The target was a bacterial ribosome-associated protein.

Target sequence: MVTYRITGGYIPLIQLLKALNWVEHGGEAQAAVSSGSVKCNGEVDYRKRLKVRPGDVVEFSGKQVRVIE

Starting minibinder: SLARMIVVIHLWNLLYDTIIDEDGNYREENAGQAPGMARDVAAAAERAMDGETLARLRTLLERLVRTTTAEQFIAVADQIDDIISDSVEAAR

Co-folded model of the target and the binder:
């Protein structure tokens, strides 16, 4: 499983998707979340600015990442 | 309920995206839409939140529609995001 390290206590979900290059553009990230294509800790999440914290697992398009500190 | 909170989230996302562009800049041309969209969020929230949480949200939405800069809007929006997140977790 891929990990992504953060230093600010959390990363907003949209920013995480862009930082991982799982999408090419911010509009693509927003569409992915609003369409219900993104899971956080196994559950679909529609919150575009969800604060993703160390220990959280995000999934999109068959790819997974664990956020770590 | 979670289903009702999803409606709140959708309407809240739409309000935010109408006022703040992808670069975080204030869309002054759309500012006049904020009061009506805030009423829509509050109406959906009334069906999804307890009275105390709803009262807190209404106060923040009233502050939100009076903001005039991106920095002011985003600061209030962050507090609204926290209320919505707490309500979603309570509904799960």
């Amino acid at each position: 499983m891929v990990t992504y390290r953060i230093t600010g206590g959390y990363i907003p979900l949209i920013q995480l998707l862009k930082a991982l290059n799982w999408v090419e553009h911010g509009g693509e990230a927003q569409a992915a979340v609003s369409s219900g294509s993104v899971k956080c800790n196994g559950e679909v999440d529609y919150r575009k600015r969800l604060k993703v914290r160390p220990g959280d697992v995000v999934e999109f398009s068959g790819k997974q990442v664990r956020v770590i500190e | 309920s979670l289903a009702r909170m999803i409606v709140v989230i959708h309407l809240w996302n739409l309000l935010y995206d109408t006022i703040i562009d992808e670069d975080g800049n204030y869309r002054e041309e759309n500012a006049g839409q904020a009061p009506g969209m805030a009423r829509d969020v509050a109406a959906a929230a009334e069906r999804a939140m307890d009275g105390e949480t709803l009262a807190r949200l209404r106060t923040l939405l009233e502050r939100l529609v009076r903001t005039t800069t991106a920095e002011q809007f985003i600061a209030v929006a962050d507090q609204i995001d926290d209320i919505i997140s707490d309500s979603v977790e309570a509904a799960r």

Every structure and outcome here was computed, and no affinity was measured.

The first candidate made four substitutions in the binder's helix 1: I6→K, W12→L, N13→P and D17→E. I6 had rested against target Y46, and W12 had grazed target R49. N13 had hydrogen-bonded to the Y46 backbone and touched target K48, with which D17 formed a salt bridge. With these changes, predicted binding went down sharply, and the binder could not be placed reliably. Proline may have disrupted the helix, though its effect was not isolated.

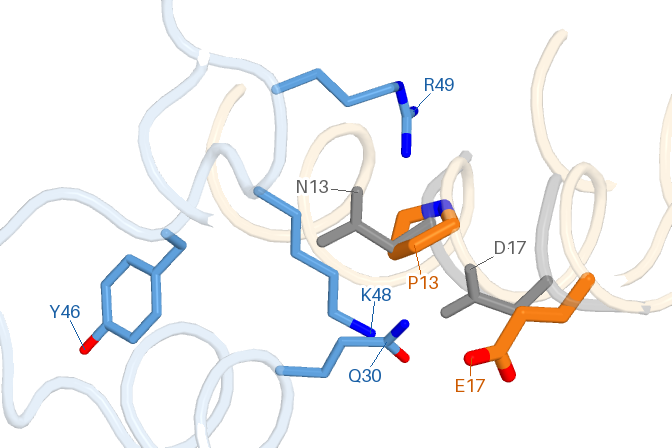
N13→P and D17→E, overlaid on the baseline pose near target Y46, K48 and R49, with old side chains gray, new ones orange and target residues blue. Here and below, any dashes link polar atoms that lie close in one sampled model; the discussion ignores those that don't recur across predictions.

Next came N13→L and Y16→P, replacing the partner of the target's Y46 backbone and a ring that lay against target R49. The complex was predicted to be far looser than the baseline, the best design so far. No dependable pose emerged. Leucine's side chain cannot hydrogen-bond, and proline suits helices poorly, so either could have been responsible.

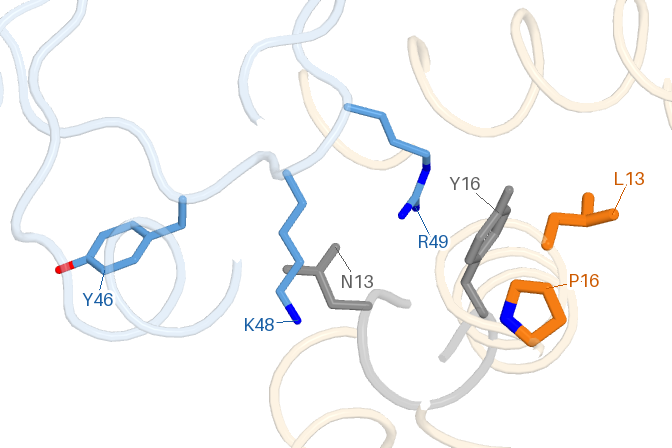
N13→L and Y16→P, overlaid on the baseline pose near target Y46, K48 and R49.

Y16→F, beside target R49, was then paired with R92→K at the binder's tail. R92 had touched target E43, hydrogen-bonded to the V44 backbone and formed a salt bridge with D45, while sitting near the like-charged R47. Under these substitutions, predicted affinity hardly moved. F16 still met R49, and K92 gave up V44 and D45 but paired with E43. Keeping a ring and a positive charge may have been enough. Neither change was retained.

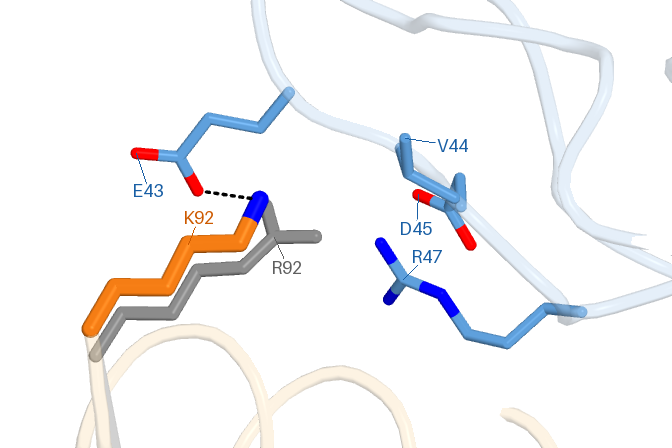
R92→K near target E43, V44, D45 and R47.

Another candidate combined W12→Y, at the faint contact with target R49, and E89→L, at a salt bridge from helix 4 to target R47. The computed verdict was detrimental, and the pose became uncertain. Leucine cannot balance an arginine's charge, a plausible cause, although the smaller ring at 12 may also have mattered.

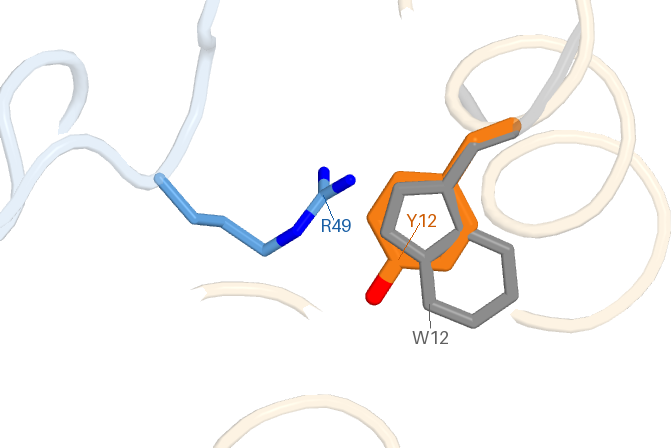
W12→Y near target R49.

Y16→F, against target R49, returned alongside I74→K, at a helix 4 position with no lasting target contact. This variant showed better predicted binding and became the baseline. F16 kept its contact and K74 gained none, so the contacts did not explain the gain. The different result with R92→K suggested that the accompanying substitution mattered.

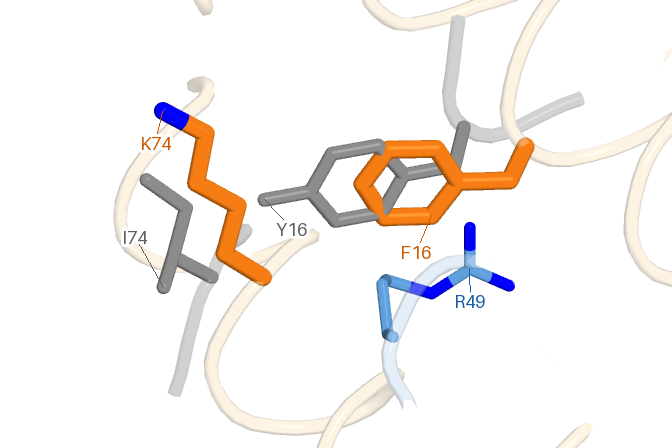
Y16→F and I74→K, with target R49.

Then came I6→L, N13→H, F16→L and R92→K. The old residues had met target Y46, the Y46 backbone and K48, R49, and the acidic E43 and D45, respectively. With all four made, predicted binding dropped steeply, leaving no trustworthy pose. Histidine may have fitted asparagine's backbone contact poorly, and leucine offered R49 no flat ring.

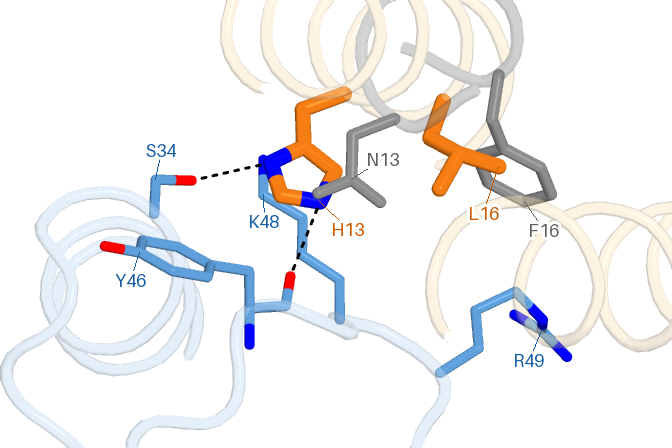
N13→H and F16→L near target Y46, K48 and R49.

On helix 4, a candidate carried D81→W, D82→Y, V88→Y and E89→W. The three acids had formed salt bridges with target R49, K51 and R47, respectively, and V88 had leaned on R47. The modelled complex was much looser than the baseline, with no settled arrangement. The aromatics probably crowded this basic patch while removing the charges that complemented it.

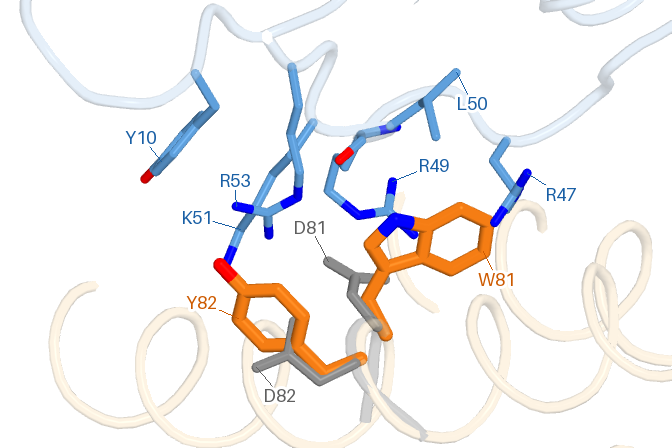
D81→W and D82→Y, overlaid on the baseline pose near target R47, R49 and K51.

F16→L and D81→L changed the ring and the acid that met target R49 from separate helices. Under this pair, expected affinity moved far downward, and the binder's position was unresolved. An arginine can lie against a ring while pairing with a carboxylate, and leucines likely replaced neither interaction.

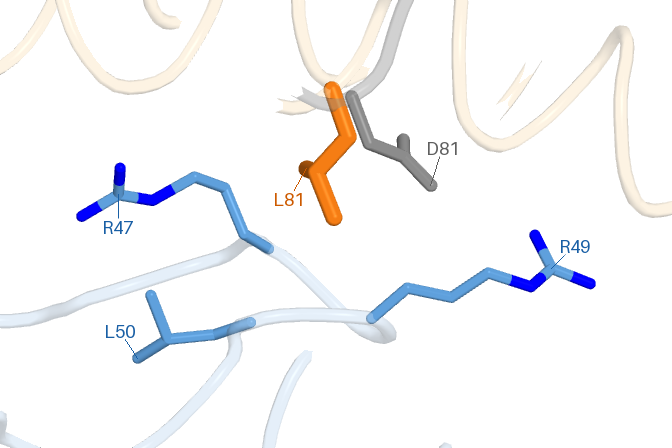
D81→L near target R47, R49 and L50.

Next were I9→T, in helix 1 against target Y46 and R47, and V88→I, in helix 4 against R47. The prediction judged them beneficial, and both entered the baseline. Each new residue kept the same partners. A smaller, more polar side chain at 9 and a larger one at 88 may have fitted around R47 better, but the credit could not be divided.

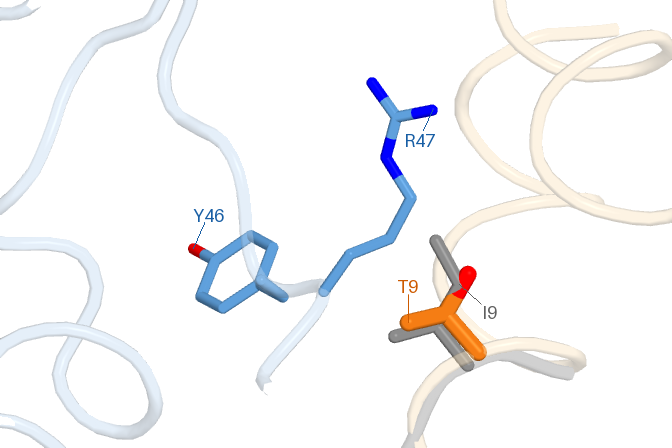
I9→T beside target Y46 and R47.

The following candidate held F16→H, D78→W, D81→E and I88→N. F16 and D81 had engaged target R49, D78 had paired with target K51, and I88 had touched target R47. It showed much poorer predicted binding and no credible pose. Losing an acid and making two nonpolar contacts polar could each have contributed.

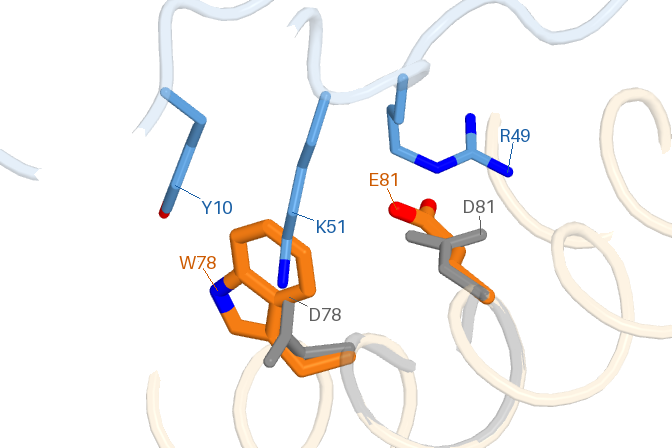
D78→W and D81→E, overlaid on the baseline pose near target Y10, R49 and K51.

L2→A changed a helix 1 residue without a stable target contact, while R92→N changed the tail's link to target E43 and D45. With both made, computed binding fell a long way. N92 held no lasting contact, the binder shifted, and its E89 lost the salt bridge to target R47. Since lysine had been tolerated at 92 in one candidate, a long, positive side chain there may have helped hold the pose.

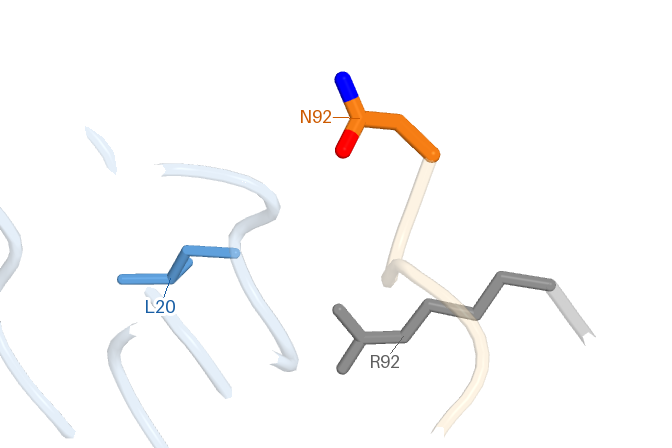
R92→N, with the baseline binder overlaid on the new pose and target L20 shown.

Then G24→D, in a loop not touching the target, joined D81→E, S85→D and I88→Y. D81 had paired with target R49, S85 had hydrogen-bonded to target R47, and I88 had rested on R47. The complex was predicted to be far looser than the baseline. Yet E81 kept its salt bridge, D85 formed one with R47, Y88 hydrogen-bonded to the target's Y46 backbone, and binder D17 reached R49. Binder E89 did come near the like-charged target D45, and losing glycine might have strained the loop, but the contacts did not clearly account for so large a loss.

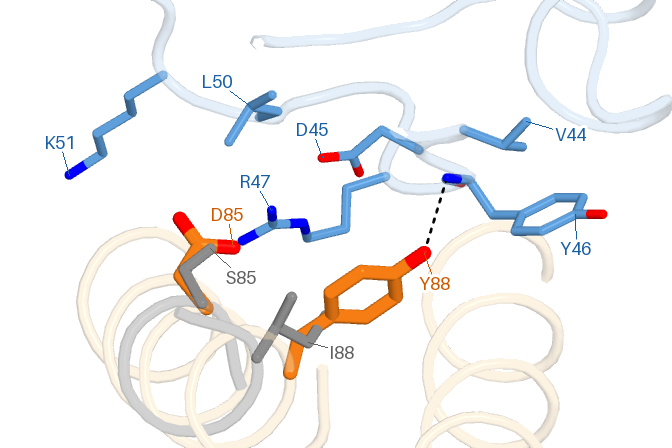
I88→Y and S85→D near target D45, Y46 and R47.

T9→I and F16→Y restored the starting residues facing target Y46 and R47, and target R49, respectively. Under these reversions, predicted affinity moved downward. The partners stayed the same, suggesting that finer fit favored threonine, phenylalanine or both.

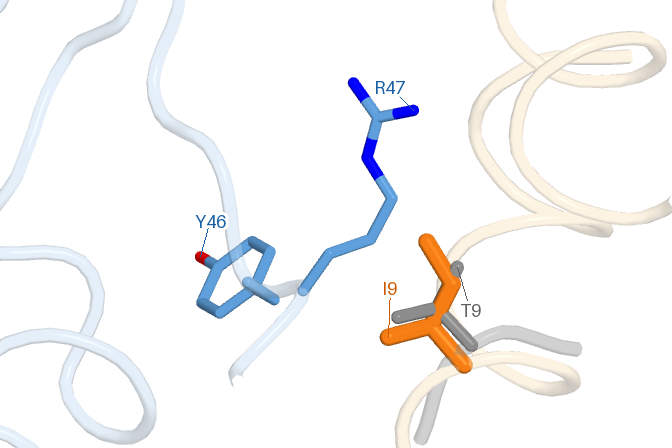
T9→I beside target Y46 and R47.

Another candidate carried L11→K and L14→D in helix 1, E22→D in a loop, and E29→A in helix 2. None of the old residues had consistently touched the target. The computed verdict was beneficial, and all four joined the baseline. Among them, only D22 reached the target, just brushing Q30. The benefit may have come through the binder's own structure, as the contacts explained little.

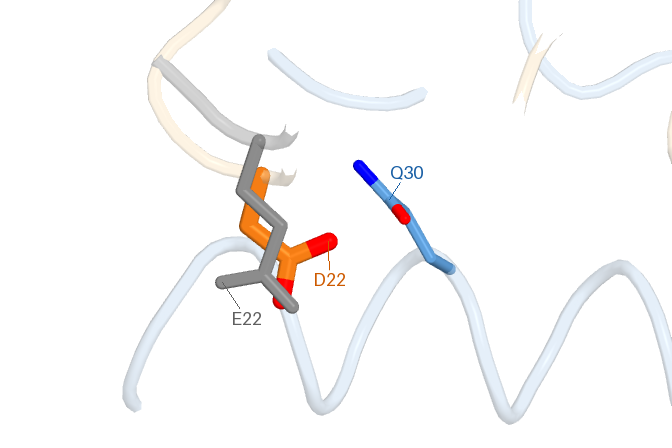
E22→D near target Q30.

I6→K and D22→N altered the residue resting on target Y46 and the one brushing target Q30. This variant showed much poorer predicted binding. Both contacts survived, and K6 even added a hydrogen bond to Y46. Placing a charge at a nonpolar contact may have cost more than that bond returned, though the lost acid at 22 could also have counted.

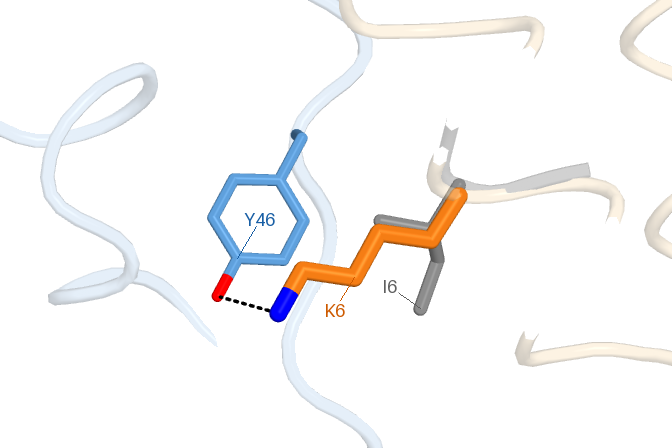
I6→K beside target Y46.

L2→K, F16→L, D17→Q and I88→L changed residues that had, in order, skimmed target E43, lain against R49, paired with K48 and touched R47. With these made, predicted binding went down heavily, and no convincing pose remained. Losing the ring and the acid were plausible causes, and the baseline stood.

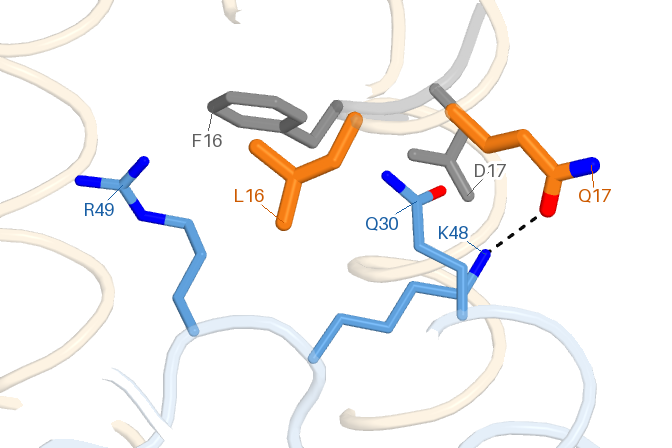
D17→Q and F16→L near target Q30, K48 and R49.

The best design therefore carried I9→T, L11→K, L14→D, Y16→F, E22→D, E29→A, I74→K and V88→I. Its interface was modelled with confidence, and its predicted binding was far better than at the start.

Best design: SLARMIVVTHKWNDLFDTIIDDDGNYREANAGQAPGMARDVAAAAERAMDGETLARLRTLLERLVRTTTAEQFKAVADQIDDIISDSIEAAR

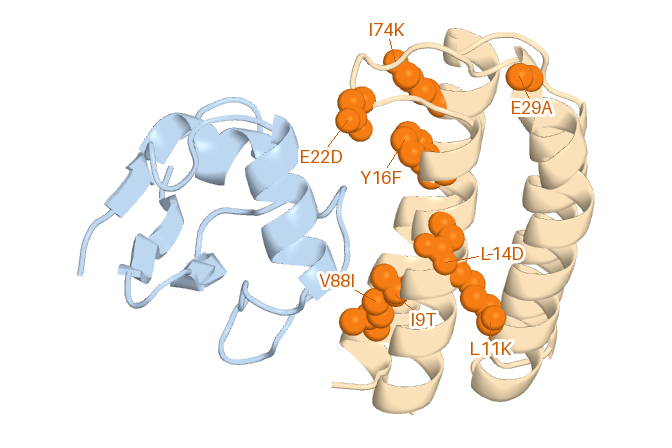
The whole final complex, with the target pale blue, the binder pale orange and side chains that differ from the start as orange spheres.

So what did this target want? The predictions favored helices 1 and 4 gripping its largely basic loop from Y46 to K51. Binder acids met those charges: D17 for K48, D81 for R49, D78 and D82 for K51, and E89 for R47. Around them, I6, T9 and H10 lay against target Y46, N13 hydrogen-bonded to its backbone, and an aromatic ring at 16, phenylalanine in the best design, covered R49. Compact T9 and I88 flanked target R47, with S85 supplying a hydrogen bond, while a long, positive residue at 92 reached target E43 and D45.

The predictions disfavored candidates that removed those acids, replaced N13, put proline in helix 1, placed lysine at 6, or exchanged the six-membered ring at 16. Because substitutions always came in groups, these remained inferences about individual positions. Extra polar contacts did not guarantee improvement, and the predicted gains came from conserving the charged core while making modest changes beside it or larger ones away from it.